# Reading the interface between a minibinder and a DUF924 protein

The starting design is an 88-residue minibinder that lays its second helix against a DUF924 domain-containing protein from Pseudomonadota. Helices 1 and 3 add contacts, and strand 2 meets the target's N-terminus.

Target: MFSVMPLVHAEGPGHRERLERVVALAERIAREVPEPLRPLHEFSAGQARGHLDVITRFGRFPHRNPILGRASTPEEEAYLAKGDFVHQRRMP

Starting design: MKSFRERLKEKVLKKISKYLSLVGEKIEFYVEFLEDGRFVIKATKDSKYFRSIAFMIGIFMIDYILEELIEEGGDKEDARKFIEIFNQ

Co-folded model of the target and the binder:
């Protein structure tokens, strides 16, 4: 059974540290899986690093601001305008 | 008319099924929503392939799947409520 959400997605205290641990785990899994799954898990490790970068920069996920009804900072607006979102990168 | 939760479950099930087929696994699995709104992915038997696939999907795909649901005409209020559960 997998509870799917809190380590990566729960904004607030400890989020960056949880993501650091998730990055380490994702990178280990990518090294250990059988070849047919390797590209998928390499993508997942990249996603983990990308999510960590966003939280390191902003402390939260700016792409959720419109859905949550919260104002973006000017730096978050610049990030959103670039359109290079971690959550929109295609899975293999 | 399918609910937001049923559509989310269908997309997760489809993705897991796709990746299990890549490794030749025939494992029954399902998605349930917990009382607090979180969801879990369960398999009928242990499999390390299922565990790694479910881990990846649960950790990294949710925002991608939510964006697809909104693009398909999904209710933004349902997406907002689901995202707010993350922060409890």
């Amino acid at each position: 059974m997998f509870s799917v959400m809190p380590l990566v997605h729960a904004e607030g205290p400890g989020h960056r540290e949880r993501l650091e641990r998730v990055v380490a785990l994702a990178e280990r899994i990518a090294r250990e899986v059988p070849e047919p799954l390797r590209p998928l898990h390499e993508f997942s490790a990249g996603q983990a690093r990308g999510h960590l970068d966003v939280i390191t920069r902003f402390g939260r996920f700016p792409h959720r601001n419109p859905i949550l009804g919260r104002a973006s900072t000017p730096e978050e607006e610049a990030y959103l305008a670039k359109g290079d979102f971690v959550h929109q990168r295609r899975m293999p | 008319m399918k609910s937001f939760r049923e559509r989310l479950k269908e997309k997760v099930l489809k993705k897991i099924s796709k990746y299990l087929s890549l490794v030749g696994e025939k494992i029954e699995f399902y998605v349930e929503f917990l009382e607090d709104g979180r969801f879990v992915i369960k398999a009928t038997k242990d499999s390390k392939y299922f565990r790694s696939i479910a881990f990846m999907i649960g950790i990294f795909m949710i925002d991608y799947i939510l964006e697809e649901l909104i693009e398909e005409g999904g209710d933004k209020e349902d997406a907002r409520k689901f995202i707010e559960i993350f922060n409890q």

Every structure and effect on binding below is a computed judgement, not a measurement. Each mutant is compared with the parent sequence, the best design so far, and only improvements are carried forward. Substitutions are always in the binder.

## Mutant 1

Arg51 grazes target Phe2, while Asp63 hydrogen-bonds to target His63, forms a salt bridge with Arg64 and touches His87. How would you describe the impact of isoleucine in place of Arg51 and leucine in place of Asp63?

Prediction: Negative, most likely. The model finds no reliable placement for the binder. Losing the aspartate's polar bonds is a plausible cause, though neither substitution is isolated.

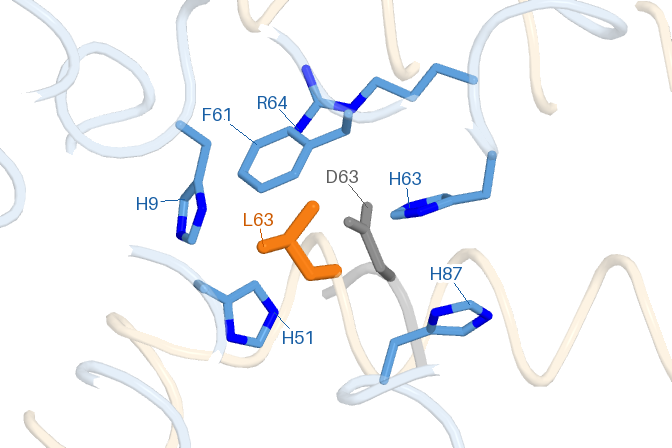
Leucine (orange) in place of Asp63 (gray), with target His63, Arg64 and His87 (blue). These views use one predicted model apiece and draw its polar contacts as dashes; the text goes by what most predictions agree on, which may be fewer bonds.

## Mutant 2

In helix 2, Phe55 rests on target Leu25 and Ile29, and Gly58 skims target Val4, Met5 and His9. Would tryptophan in place of Phe55 and serine in place of Gly58 destabilise the complex?

Prediction: No, stability likely stays the same. Tryptophan meets target Phe2, Val22 and Ala26, perhaps exchanging one hydrophobic patch for another. Serine makes a backbone hydrogen bond to target His9.

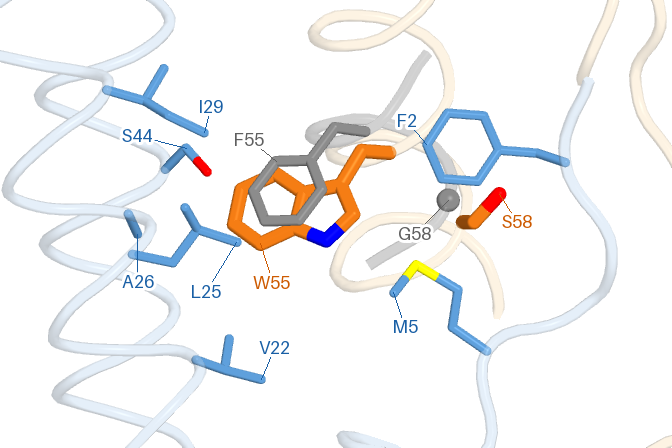
Tryptophan in place of Phe55 and serine in place of Gly58, with target Phe2, Val22 and Leu25.

## Mutant 3

Tyr64 leans on target Gln88, and Phe55 on target Leu25 and Ile29. Is valine in place of Phe55, with histidine in place of Tyr64, harmful or helpful?

Prediction: Neither, apparently. Both new residues make only glancing contact, suggesting that neither original ring is essential.

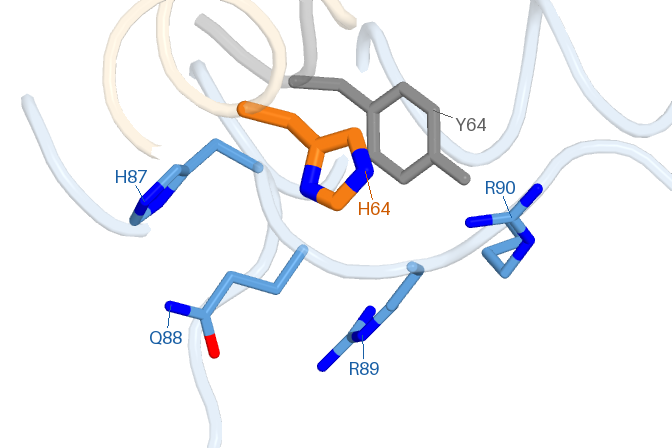
Histidine in place of Tyr64, with target His87, Gln88 and Arg90.

## Mutant 4

Does binding survive isoleucine in place of Phe55, which removes the ring from target Leu25 and Ile29?

Prediction: Yes, intact. Isoleucine touches target Phe2 instead. This position seems to accept hydrophobic side chains of many sizes.

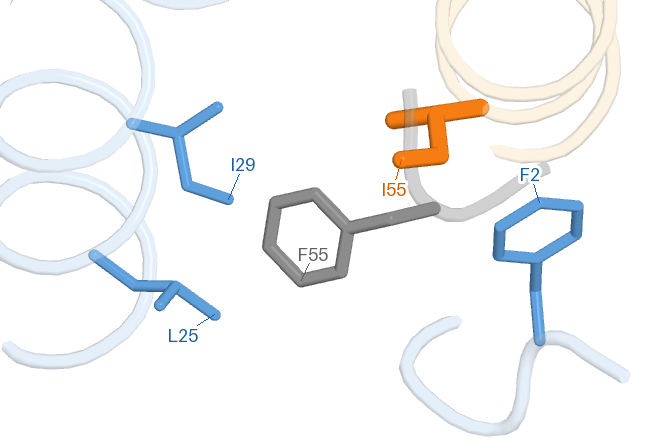
Isoleucine in place of Phe55, with target Phe2, Leu25 and Ile29.

## Mutant 5

Ile59, in helix 2, contacts target Val8 and Val22, and its backbone hydrogen-bonds to His9. What is the impact of threonine in place of Ile59?

Prediction: Negligible, most likely. The smaller threonine loses target Val22 but keeps Val8 and the hydrogen bond, which may suffice.

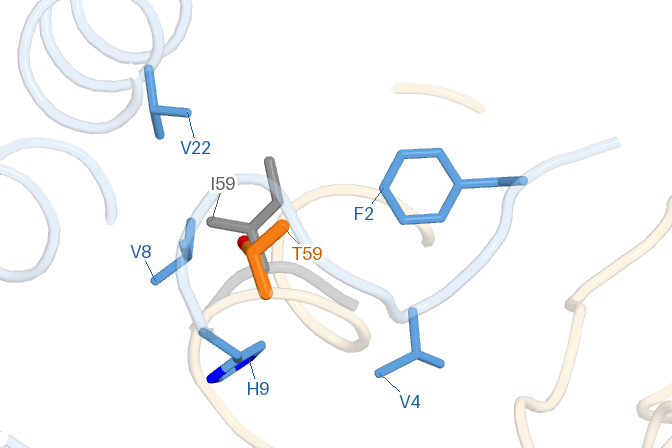
Threonine in place of Ile59, with target Val8, His9 and Val22.

## Mutant 6

Ser52 sits against target His41 and hydrogen-bonds to it through the backbone. Would you expect alanine in place of Ser52 to destabilise the complex?

Prediction: No, stability is likely unchanged. Alanine keeps the packing without the bond, so that bond probably contributes little.

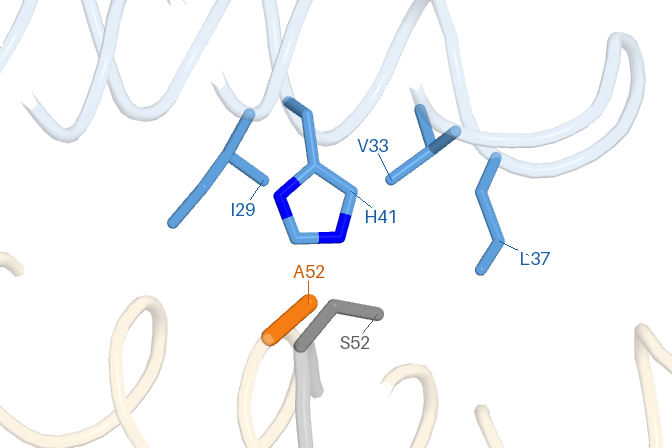
Alanine in place of Ser52, with target Leu37 and His41.

## Mutant 7

Lys18, in helix 1, brushes target Pro92. Glu67, in helix 2, touches and hydrogen-bonds to target His87. Is glutamine in place of Lys18, with threonine in place of Glu67, harmful or helpful?

Prediction: Neither, apparently. Glutamine finds no lasting partner and threonine hardly reaches target His87. Repacking around binder Met56 and Ile59 may compensate.

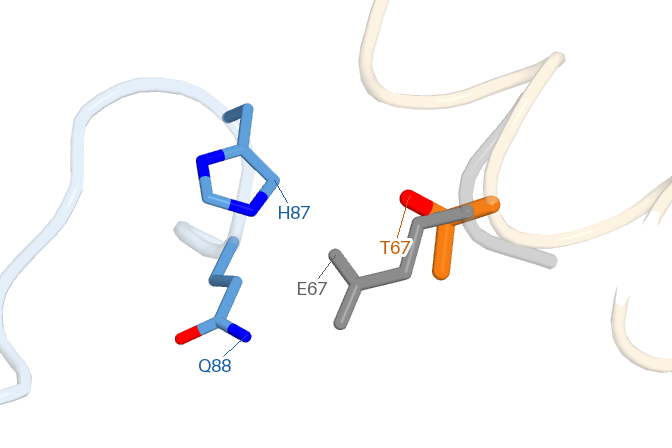
Threonine in place of Glu67, with target His87 and Gln88.

## Mutant 8

In helix 3, Phe82 touches target Met5, and Ile83 lies against target Arg64, Ile67 and Leu68. Does binding survive tryptophan in place of Phe82 and leucine in place of Ile83?

Prediction: Yes, intact. Tryptophan loses steady contact, while leucine keeps the same partners. New hydrogen bonds from binder Asn87 to target Glu11 and Arg64 may offset the loss.

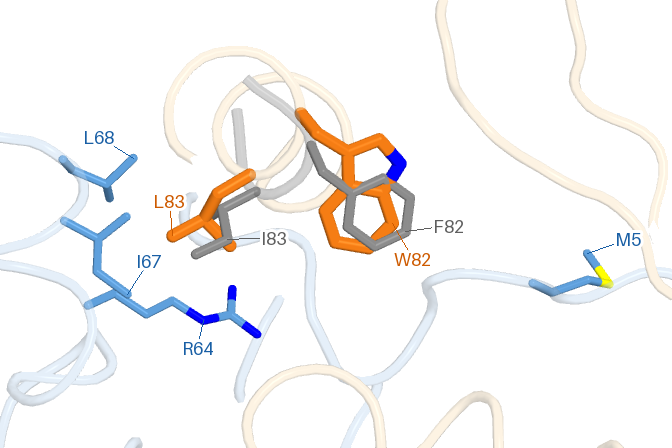
Tryptophan in place of Phe82 and leucine in place of Ile83, with target Met5, Arg64, Ile67 and Leu68.

## Mutant 9

Phe86, also in helix 3, rests against target Met5 and His9. How would you describe the impact of methionine in place of Phe86?

Prediction: Positive, most likely. Methionine keeps target His9, binder Phe50 gains target Phe2, and binder Asn87 hydrogen-bonds to target Arg64. Some contacts with target Met5 disappear, but a flexible chain may let the binder settle better than a rigid ring does. Met86 joins the parent sequence.

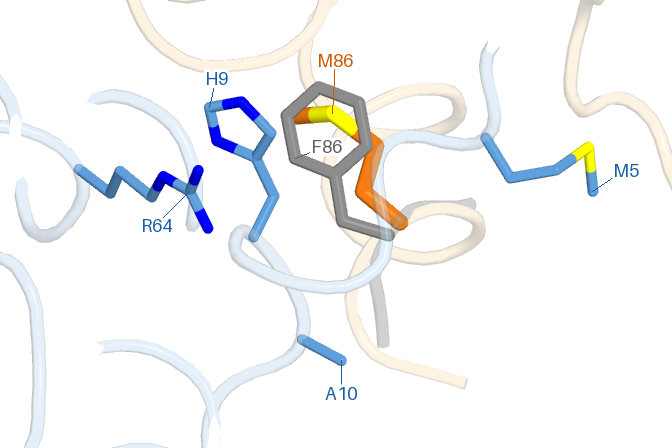
Methionine in place of Phe86, with target Met5, His9 and Arg64.

## Mutant 10

Phe39, on strand 2, grazes target Val4 and Pro6, while Ile83 contacts target Arg64, Ile67 and Leu68. Would valine in place of both Phe39 and Ile83 destabilise the complex?

Prediction: Yes, the complex is likely destabilised. Val39 skims target Ser3 and Met5, and Val83 keeps the same neighbours. Either smaller side chain may fill its space less well.

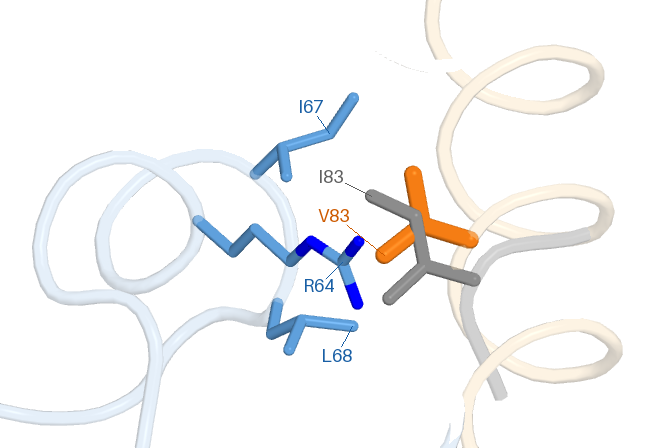
Valine in place of Ile83, with target Arg64, Ile67 and Leu68.

## Mutant 11

Tyr19, in helix 1, lies on target Leu40 and Met91, and Ile59 still contacts target Val8, His9 and Val22. Is asparagine in place of Tyr19, with methionine in place of Ile59, harmful or helpful?

Prediction: Helpful, apparently. Asparagine keeps target Leu40, and methionine spans target Val8, His9, Ser44, Gln47 and Ala48. The binder shifts, bringing its Val12 and Lys15 onto target Met91. Methionine's reach or the room left by tyrosine could be responsible, and both substitutions enter the parent sequence.

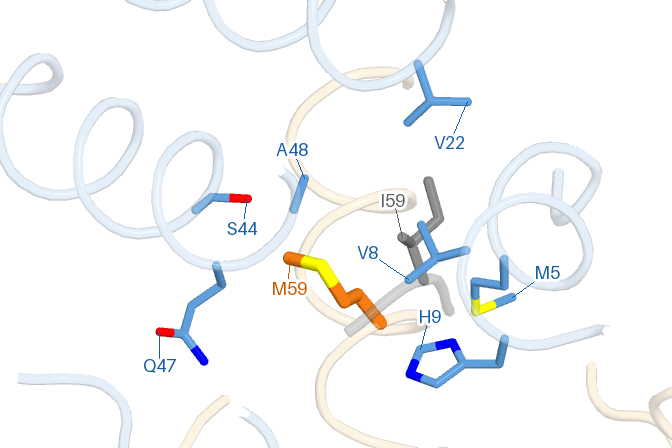
Methionine in place of Ile59, with target Val8, His9, Ser44, Gln47 and Ala48.

## Mutant 12

Lys15 touches target Met91 and Pro92, hydrogen-bonding to the former's backbone. Met56 contacts target Leu40, His41 and Ser44. Does binding survive isoleucine in place of Lys15 and phenylalanine in place of Met56 intact?

Prediction: No, it weakens. Isoleucine touches target Met91 without the bond, phenylalanine meets target Leu40, Phe43, Ser44 and Met91, and the binder moves. The lost bond or the bulky ring may be to blame.

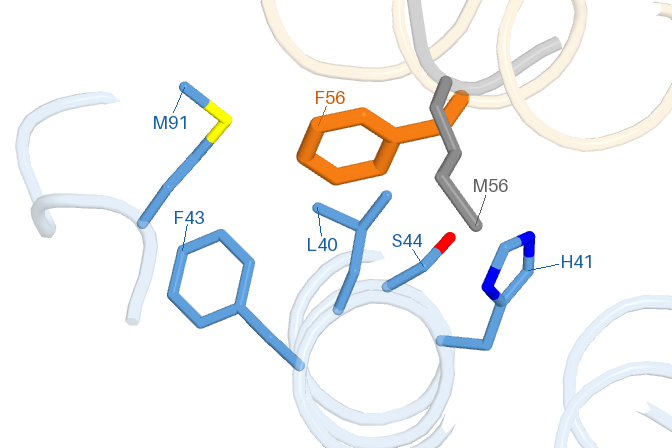
Phenylalanine in place of Met56, with target Leu40, His41 and Phe43.

## Mutant 13

Ile83 now rests on target Arg64 and Leu68. What is the impact of leucine in place of Ile83 alone?

Prediction: Negative, most likely. Leucine keeps both partners and adds target Ile67, so local contacts do not explain the result. It was tolerated alongside Trp82 in an earlier parent sequence, suggesting that context matters.

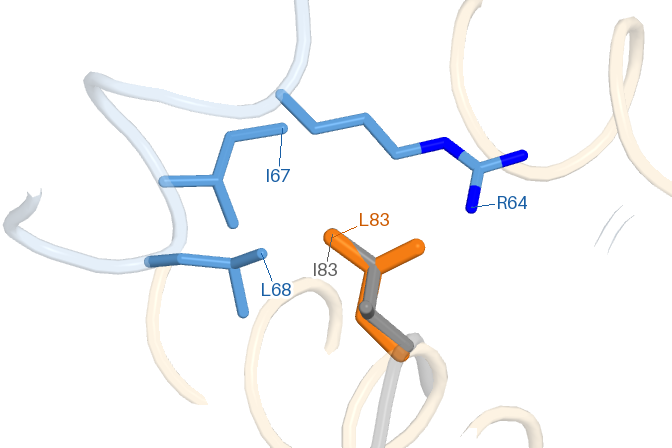
Leucine in place of Ile83, with target Arg64, Ile67 and Leu68.

## Mutant 14

Binder Glu67 now hydrogen-bonds to target His87 and Gln88, and binder Ile70 touches target Ile67. Would serine in place of Glu67 and tyrosine in place of Ile70 destabilise the complex?

Prediction: Yes, it is likely destabilised. Both replacements scarcely touch those partners. Since threonine was tolerated at position 67, the cost may lie with tyrosine, or the glutamate may matter more in the shifted pose.

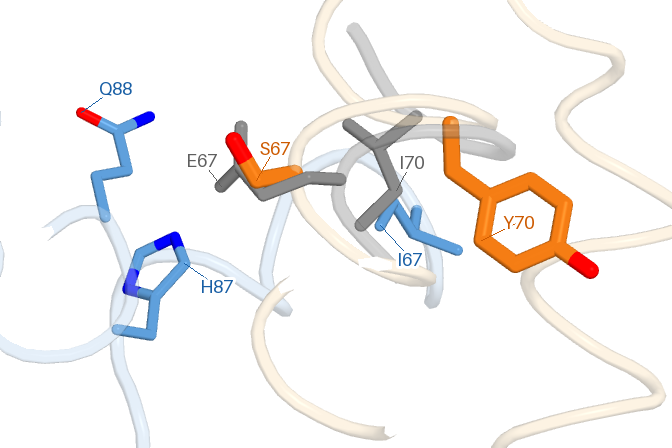
Serine in place of Glu67 and tyrosine in place of Ile70, with target Ile67, His87 and Gln88.

## Mutant 15

In helix 2, Ile53 only brushes target His41, as Leu66 does target Arg64. Is valine in place of Ile53, with tyrosine in place of Leu66, harmful or helpful?

Prediction: Harmful, apparently. Valine stays marginal, while tyrosine meets target His63 and His87 and hydrogen-bonds to the former's backbone. Losses elsewhere, including binder Met59's contact with target Ser44, may outweigh these gains.

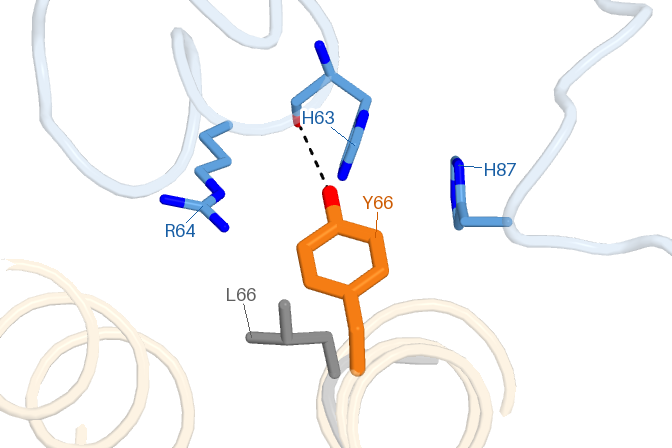
Tyrosine in place of Leu66, with target His63, Arg64 and His87.

## Mutant 16

Phe39 now lies against target Phe2 and Met5. Does binding survive valine in place of Phe39 intact?

Prediction: No, it weakens. Valine keeps only target Met5, and the binder shifts, costing helix 1 contacts with target Leu37, Met91 and Pro92. The ring may help set the binder's orientation.

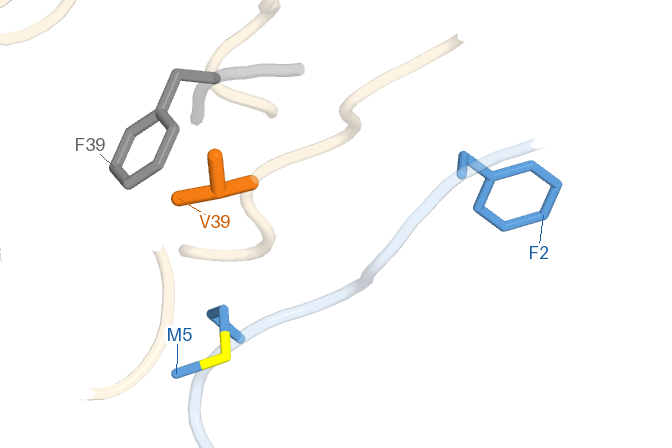
Valine in place of Phe39, with target Phe2 and Met5.

## Mutant 17

Ile62 contacts target Met5 and His9, and Asn87 hydrogen-bonds to the backbone of target Glu11. How would you describe the impact of methionine in place of Ile62 and leucine in place of Asn87?

Prediction: Negative, most likely. Methionine keeps the same partners, while leucine touches target Ala10 but cannot make asparagine's bond. That loss, or crowding by the longer methionine, could explain it.

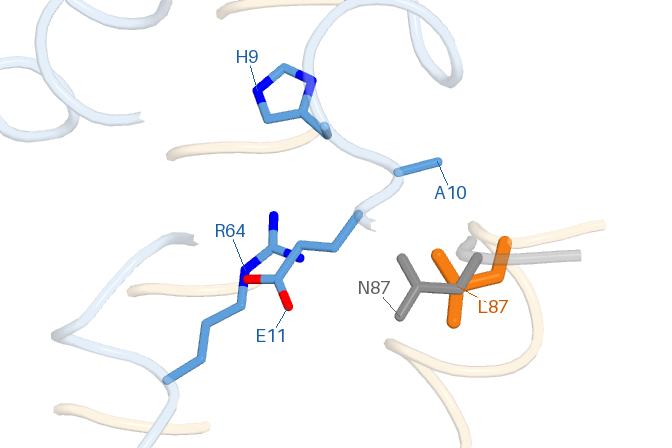
Leucine in place of Asn87, with target Ala10 and Glu11.

## Mutant 18

Phe60 touches target Phe43, Gln47 and Met91, and Ile62 sits on target Met5 and His9. Would leucine in place of Phe60 and valine in place of Ile62 destabilise the complex?

Prediction: No, it is likely stabilised by a large margin. Leucine keeps target Phe43, and valine keeps both partners. In helix 1, Leu8 gains target Arg90 and Ile16 gains target Leu40. Smaller side chains may allow a closer fit, though neither can be credited alone. Both are kept.

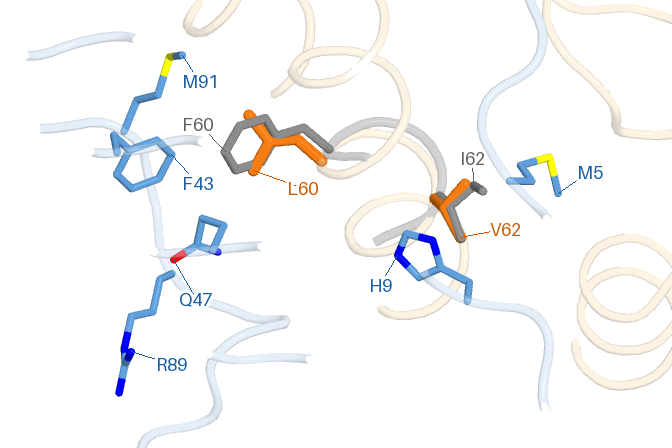
Leucine in place of Phe60 and valine in place of Ile62, with target Met5, His9 and Phe43.

## What the target wants

The best design carries Asn19, Met59, Leu60, Val62 and Met86. It is predicted to bind far better than the starting design, and its interface is modelled with confidence.

Final design: MKSFRERLKEKVLKKISKNLSLVGEKIEFYVEFLEDGRFVIKATKDSKYFRSIAFMIGMLMVDYILEELIEEGGDKEDARKFIEIMNQ

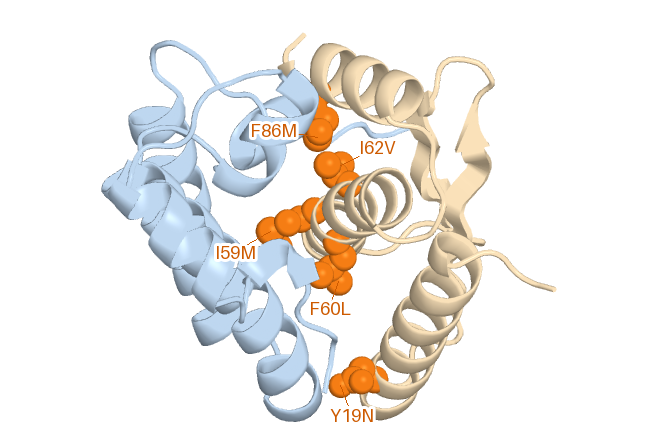
The final complex, with the target pale blue, the binder pale orange and the substituted side chains as orange spheres.

The predictions favor a hydrophobic face on binder helix 2, with flexible methionines at 56 and 59 along target Leu40 to His51, and modestly sized aliphatic residues at 60 and 62. In helix 3, they favor methionine at 86 and isoleucine at 83, against target Arg64 and its neighbours. They also prefer phenylalanine to valine at binder position 39, near target Met5, while helix 1 covers target Leu37, Leu40 and Met91.

Polar binder residues appear worth keeping, though the evidence comes from paired substitutions. In the final model, Asp63 bonds to target His9 and His51, Glu67 pairs with target Arg90, and Lys15 and Asn87 bond to the target's backbone.

Binder positions 52 and 55 look tolerant, at least in the starting design. The predictions disfavor combinations that make positions 15, 63 or 87 hydrophobic, or that put aromatic rings at 56, 66 or 70, even when a ring adds contacts.